# Fitting a nanobody to a CENP-V/GFA domain protein

A surface that mixes aromatic rings with charged side chains poses a tricky chemical problem. Covering the rings is usually favorable, but any charge stripped of its water along the way needs a new polar partner. The site here, on a CENP-V/GFA domain-containing protein from Pseudomonadota, set tryptophan and tyrosine among glutamates, arginines and lysine.

The target: MSILQASCHCGAVRFEVEEPEWVMDCNCSRCRLYGGLWAYYAQRDVKFASKPDTSIYMWGDRMLEFHTCRTCGCATHSTEVGTEDAERIAVNARLIRGLHPKRTRVVQKNNGNDGVFWTHTESPVLPSHDE

The starting nanobody: QVQLQESGGGLVQPGGSLRLSCAASGFRIGFSLLGWVRQAPGEGREWVSAIHSIIDLIYYADSVKGRFTIARDNVKNTLYLLMDSLKSDDTAVYYCARGPPHKLTLTLDEVYWGQGTQVTVSS

Predicted structure:
Amino acid sequence: MSILQASCHCGAVRFEVEEPEWVMDCNCSRCRLYGGLWAYYAQRDVKFASKPDTSIYMWGDRMLEFHTCRTCGCATHSTEVGTEDAERIAVNARLIRGLHPKRTRVVQKNNGNDGVFWTHTESPVLPSHDE
Amino acid sequence: QVQLQESGGGLVQPGGSLRLSCAASGFRIGFSLLGWVRQAPGEGREWVSAIHSIIDLIYYADSVKGRFTIARDNVKNTLYLLMDSLKSDDTAVYYCARGPPHKLTLTLDEVYWGQGTQVTVSS
């Protein structure tokens, strides 16, 4: 299992994660506006280079903090908050370098948070930041 | 700290039923790869059933399909294994096990284990 590097466009938010076997293509009312693609981890398993300098947005039940790089505006991660058991983090998989479509399955969420339902494809092309 | 506490094992006759419970703390079961692993006397551990709650994928080993049902209660943060039509081959210690959320592959590495509960199927 490979450890992969991830970064927003400007480099201010950087982290390391183990290569994910799956990512979520989310169609909720926020994520569909920018193509949110999420890899899920326990918070302790995402190694940020430093404390992320991000703006935070919350909506709905306000159980998640959605982070955007304060400098370049990239969506970077979302963190679970509000309970003693809050452990979950999702990172924007588009920031992860070296994802390979044959090793990482894209899972599409039907009937998103606002009830919008989209036609799925089984294998959307994963973004790659490898040169 | 992740904690898993199994209960519900016991002695049962062939054809009988049991319900195993796994009370979880330190994480929400609705965002985890969580399941049941068993170890028969003198044998290695094997996955019996698992659920990946974020993506709603459920796994059963071929030996238990149609007889066992995995279920969860998110309010109680508890995972269950409903075992019907039990056979002597089902005799084992049953462990609740949690895998990393970013994985789909069921391995025995990097798994958080409970203490186990004994299931014995005997006449």

Nothing was measured at the bench, and all structures and effects described here came from a structure prediction model. Each trial altered the best design so far, called the parent, and was compared with it.

## Trial 1: Position 102

The substitution was H to Y at position 102, in the binder's CDR3 loop. The histidine had hydrogen-bonded to target E18, rested against E18, P20 and Y41, and paired its backbone with that of E21.

The variant ranked worse and was dropped. It could not be placed reliably on the target, so losing the bond to E18 was only a possible cause.

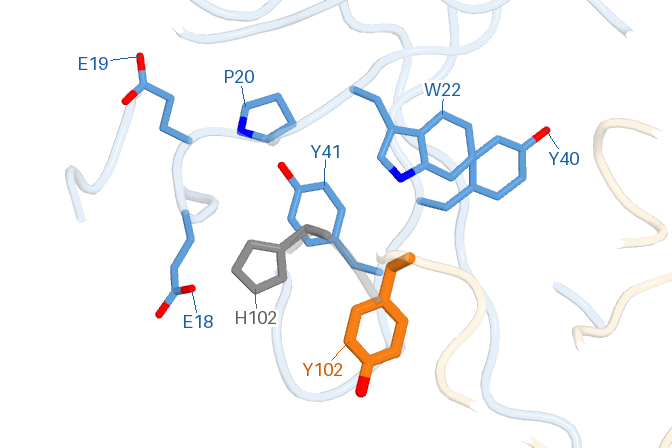
H to Y at position 102, with the old side chain in gray, the new one in orange, and target residues including E18, P20 and Y41 in blue. These views use one predicted model apiece and draw its polar contacts as dashes; only those that persist from model to model count as bonds in the text.

## Trial 2: Position 104

Further along CDR3 came L to I at position 104. The leucine had made a backbone hydrogen bond to target E21 and leaned on W22 and R105.

This was predicted to be advantageous, and the variant became the parent. Isoleucine kept the same partners, so the contacts did not explain the gain. Its branch close to the backbone may have steadied the loop.

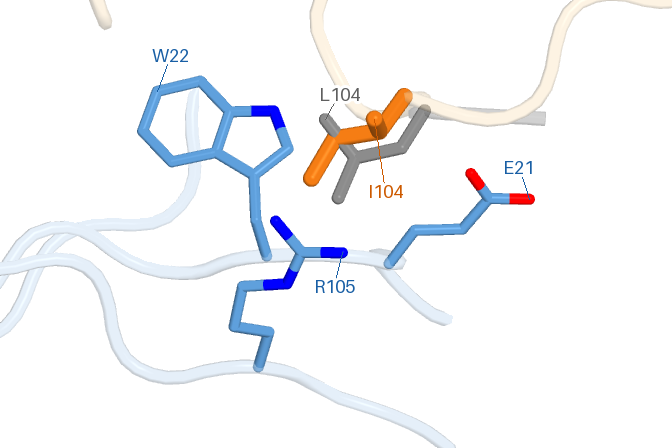
L to I at position 104, beside target E21, W22 and R105.

## Trial 3: Positions 54, 101 and 104

This trial combined I to W at position 54, P to W at position 101 and I to Y at position 104. In CDR2, I54 had touched target W22 and made a backbone hydrogen bond to K109. Binder P101 had lain against target Y40 and Y41, its backbone bonded to W22, while binder I104 had met target E21, W22 and R105.

The design ranked far worse, and the parent stayed. No dependable arrangement of the complex emerged. Three large rings may have crowded the interface, though none could be blamed individually.

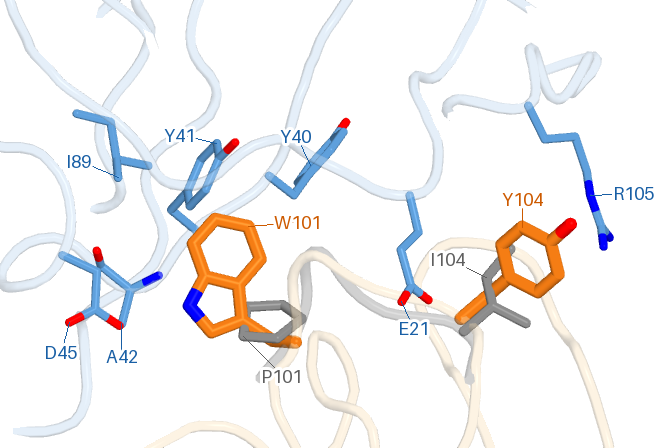
I to Y at position 104 and P to W at position 101, laid onto the parent's pose near target E21, Y40, Y41 and R105.

## Trial 4: Position 102

H to Y at position 102 returned, now in a binder carrying I104. The histidine still hydrogen-bonded to target E18 and touched P20 and Y41, and its backbone paired with both E21 and Y40.

This time the substitution was predicted to be strongly damaging, and it was discarded. With the binding geometry again uncertain, one guess was that the longer ring fitted poorly in this version of the loop.

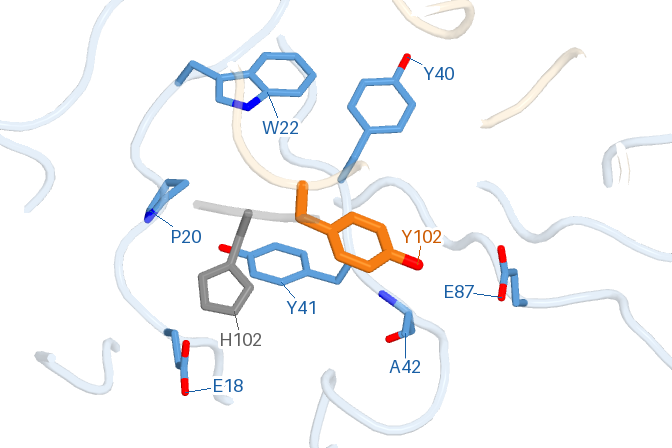
H to Y at position 102, among target E18, P20, Y40 and Y41.

## Trial 5: Positions 54, 56 and 105

The substitutions were I to N at position 54, D to E at position 56 and T to N at position 105. Binder I54 had contacted target W22 and K109, and binder D56 had formed a salt bridge with that lysine. Binder T105 had hydrogen-bonded to target E21 through both backbone and side chain.

Together they ranked far worse and were not kept. The model found no convincing placement. A polar asparagine may have been a poor neighbor for target W22, but its effect was not isolated.

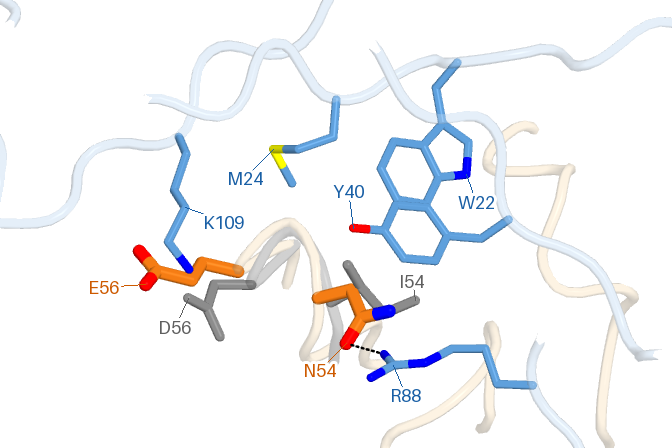
I to N at position 54 and D to E at position 56, near target W22, Y40 and K109.

## Trial 6: Position 104

Next came I to R at position 104. The isoleucine had sat against target W22 and R105, with its backbone bonded to E21.

Arginine was predicted to be highly damaging, so isoleucine remained. No new contacts could be trusted. Plausibly, a long, positively charged side chain was repelled by target R105 and covered W22 less well than a compact hydrocarbon.

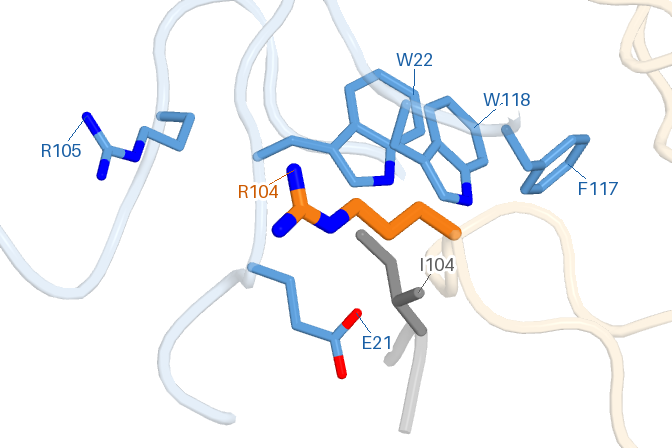
I to R at position 104, with target E21, W22, R105, F117 and W118.

## Trial 7: Positions 101, 104 and 105

CDR3 received P to L at position 101, I to L at position 104 and T to S at position 105. On the target, the proline had contacted W22, Y40 and Y41, the isoleucine E21, W22 and R105, and the threonine E21.

The set was predicted to be tolerated, ranking about level with the parent, which was retained. Each new residue reproduced its predecessor's contacts, probably because the nonpolar positions stayed nonpolar and serine preserved the hydroxyl. Opposing effects could also have cancelled.

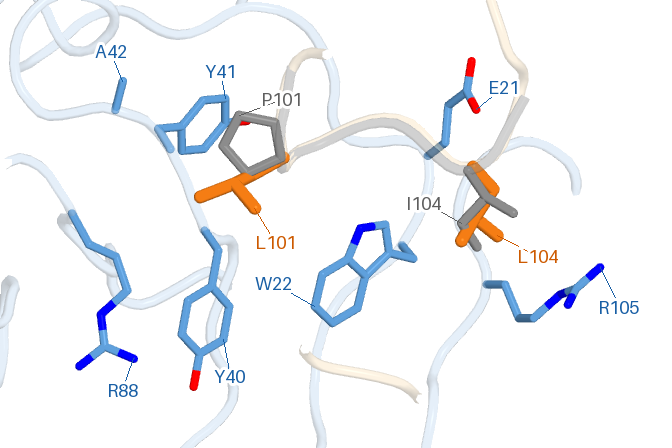
P to L at position 101 and I to L at position 104, alongside target E21, W22, Y40, Y41 and R105.

## Trial 8: Positions 26, 56 and 103

This variant carried G to D at position 26, D to T at position 56 and K to S at position 103. In CDR1, G26 had only grazed target D85 and E87. Binder D56 had formed a salt bridge with target K109, and binder K103 another with target E18 while also touching E21.

It ranked far worse and was set aside, with no reliable model of the complex. Removing the charge pairs and adding an acid near target acids could each have contributed.

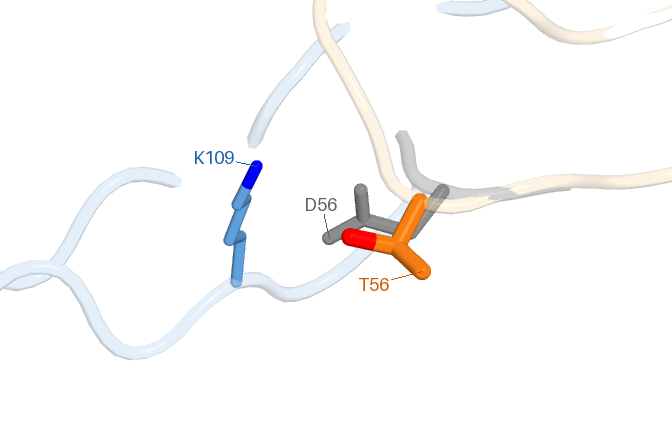
D to T at position 56, laid onto the parent's pose beside target K109.

## Trial 9: Position 102

H to K at position 102 replaced the ring that had hydrogen-bonded to target E18 and nestled against P20 and Y41.

Lysine ranked far worse, leaving the parent in place. Its contacts could not be established. Although a positive charge might seem suited to the nearby glutamates, a flexible chain probably could not stand in for a flat ring against target Y41.

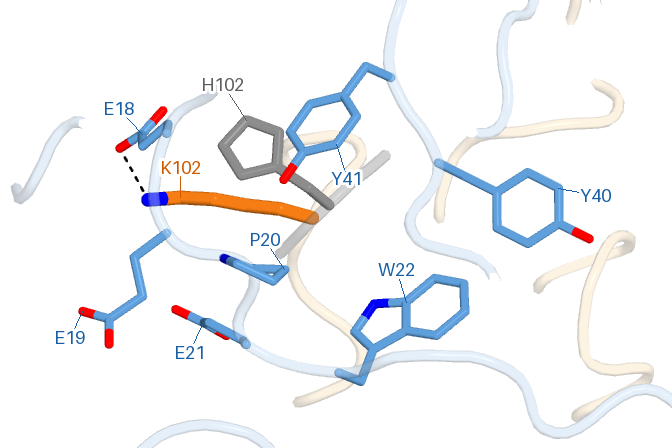
H to K at position 102, surrounded by target E18, P20, E21 and Y41.

## Trial 10: Positions 30, 34 and 104

G to S at position 30 and L to M at position 34 accompanied I to L at position 104. Neither CDR1 residue had contacted the target consistently, whereas the isoleucine had met target E21, W22 and R105.

The combination was predicted to be damaging and was not carried forward. Binder S30 and M34 made no lasting contacts either. The leucine kept the backbone bond and touched target E21 and W22 but not R105, and binder H102 lost its backbone pairing with target Y40. CDR3 may have shifted, though the responsible substitution was unclear.

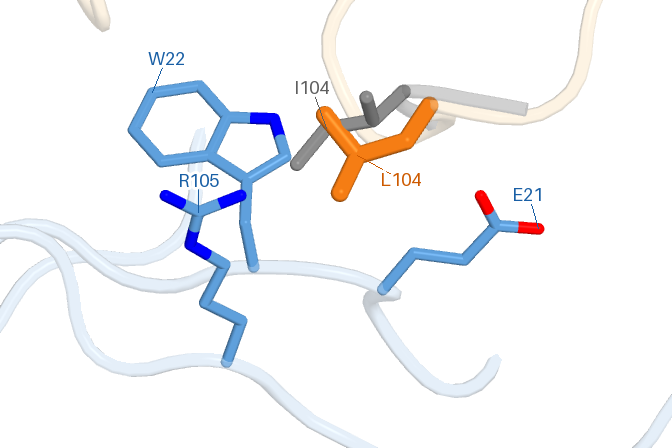
I to L at position 104, next to target E21, W22 and R105.

## Trial 11: Positions 27, 31 and 52

Here the substitutions were F to L at position 27, F to I at position 31 and H to T at position 52. Binder F27 had brushed target E87, and binder F31 had rested on target Y40 and R88. Binder H52 had lain against target W22 and hydrogen-bonded to it.

The result ranked far worse, and the parent stood. The model could not settle on an orientation. Smaller side chains may have left gaps where the rings had been, but their separate effects were unknown.

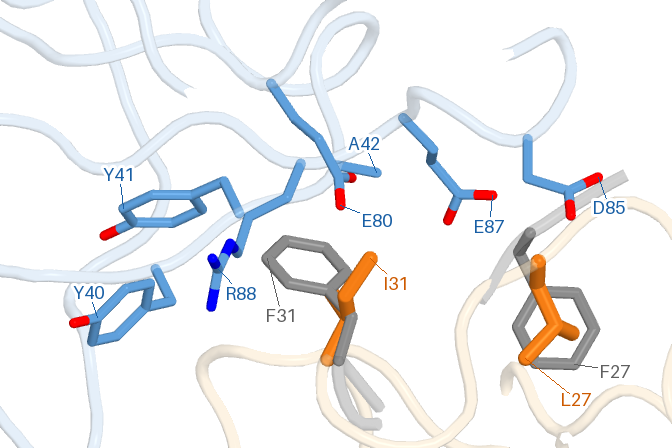
F to I at position 31 and F to L at position 27, facing target Y40, E87 and R88.

## Trial 12: Position 101

P to V at position 101 was tried alone. The proline had touched target Y40 and Y41 and made a backbone hydrogen bond to W22.

Valine ranked better, giving a new parent. It kept the bond to target W22 and the contact with Y41, but no longer touched Y40, which also lost its backbone pairing with binder H102. The contacts alone did not explain the improvement. Perhaps removing proline's ring let the loop relax while valine still covered the tyrosine.

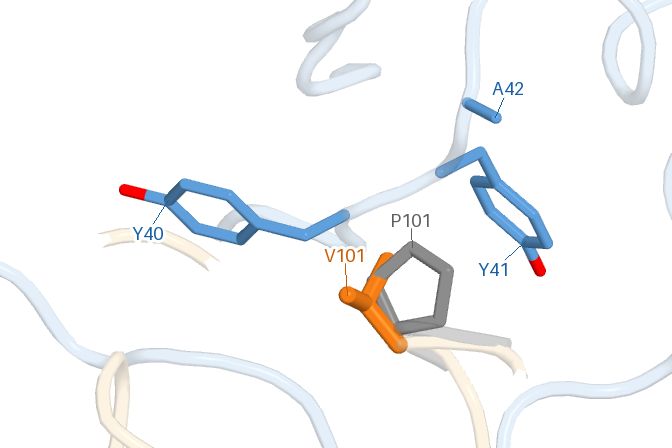
P to V at position 101, beside target Y40, Y41 and A42.

## Trial 13: Position 101

The next substitution was V to A at position 101. Valine had met target Y41 with its side chain and W22 with its backbone.

The change was predicted to be damaging, so valine stayed. Alanine preserved the backbone bond but lost target Y41, and the salt bridge between binder R28 and target E80 also disappeared. A lone methyl group was probably too short to reach the tyrosine.

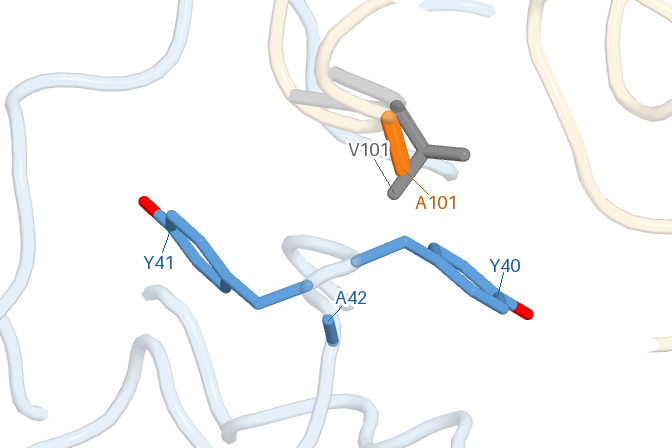
V to A at position 101, with target Y40, Y41 and A42.

## Trial 14: Position 55

In CDR2, I to W at position 55 replaced a side chain that had tucked against target W22 and V107.

Tryptophan ranked far worse and was rejected. No trustworthy complex was obtained, but the bulky indole may have overfilled a nonpolar spot that accommodated isoleucine.

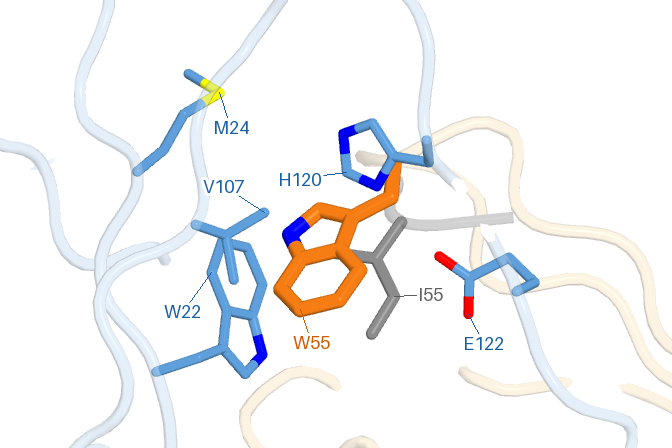
I to W at position 55, near target W22, M24 and V107.

## Trial 15: Positions 59, 102 and 104

This trial joined Y to S at position 59, H to Y at position 102 and I to L at position 104. Binder Y59 had made no persistent target contact. The histidine had hydrogen-bonded to target E18, touched P20 and Y41, and paired backbones with E21. The isoleucine had bonded to target E21 and, in this parent, leaned only on W22.

The combination ranked better and became the parent. Binder S59 had no regular partner on the target. The new tyrosine lay against target E18 and Y41 and kept the backbone pairing, but gave up the E18 hydrogen bond and the P20 contact. The leucine kept its backbone bond and touched target E21, W22 and R105. Elsewhere, binder K103 lost its salt bridge to target E18, and binder T105 its hydrogen bonds to target E21.

These contacts offered no clear explanation. Tyrosine at 102 had twice been predicted to be damaging alone, so its effect probably depended on context, perhaps the neighboring V101 or the accompanying substitutions. None of the three could take individual credit.

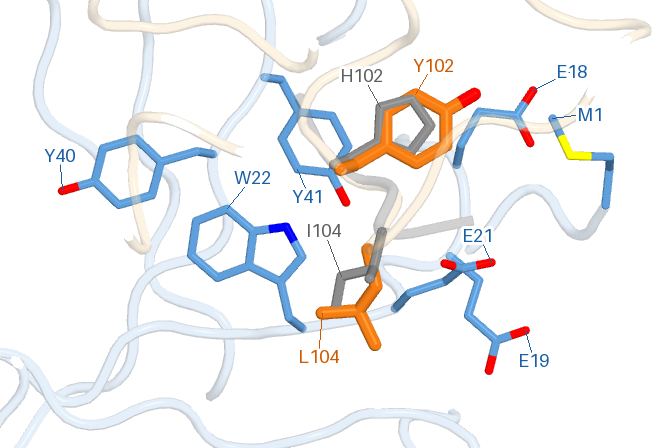
H to Y at position 102 and I to L at position 104, among target E18, E21, W22 and Y41.

## What the predictions favor

The best design came from trial 15: QVQLQESGGGLVQPGGSLRLSCAASGFRIGFSLLGWVRQAPGEGREWVSAIHSIIDLISYADSVKGRFTIARDNVKNTLYLLMDSLKSDDTAVYYCARGPVYKLTLTLDEVYWGQGTQVTVSS

It ranked far better than the start, and its interface was predicted with moderate confidence. It carried Y to S at position 59, P to V at position 101 and H to Y at position 102, while position 104 had returned to leucine.

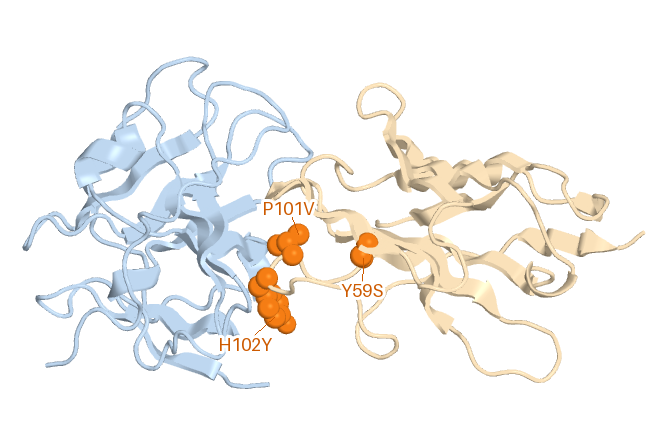
The final complex, with the target in pale blue, the binder in pale orange and the side chains that differ from the start as orange spheres.

The predictions favored a CDR3 whose backbone, from positions 101 to 104, hydrogen-bonded to target E21 and W22. Position 101 suited a medium nonpolar side chain reaching target Y41, with valine ahead of proline and alanine. Position 102 suited a ring: histidine, or tyrosine in the final context. Position 104 suited isoleucine or leucine, with isoleucine ahead in the only isolated comparison.

Around that core, binder H52, I54 and I55 covered target W22, and binder F31 rested on target R88. Binder R28, D56 and K103 supplied opposite charges for target E80, K109 and E21, respectively. Most of these positions were never varied alone, so their individual importance remained less certain.

The predictions argued against tryptophan at binder position 55, alanine at 101, lysine at 102 and arginine at 104, and against combinations that added several bulky rings or removed existing rings or salt bridges. Overall, they favored moderately sized nonpolar side chains and flat rings against the target's aromatics, with complementary charges around them.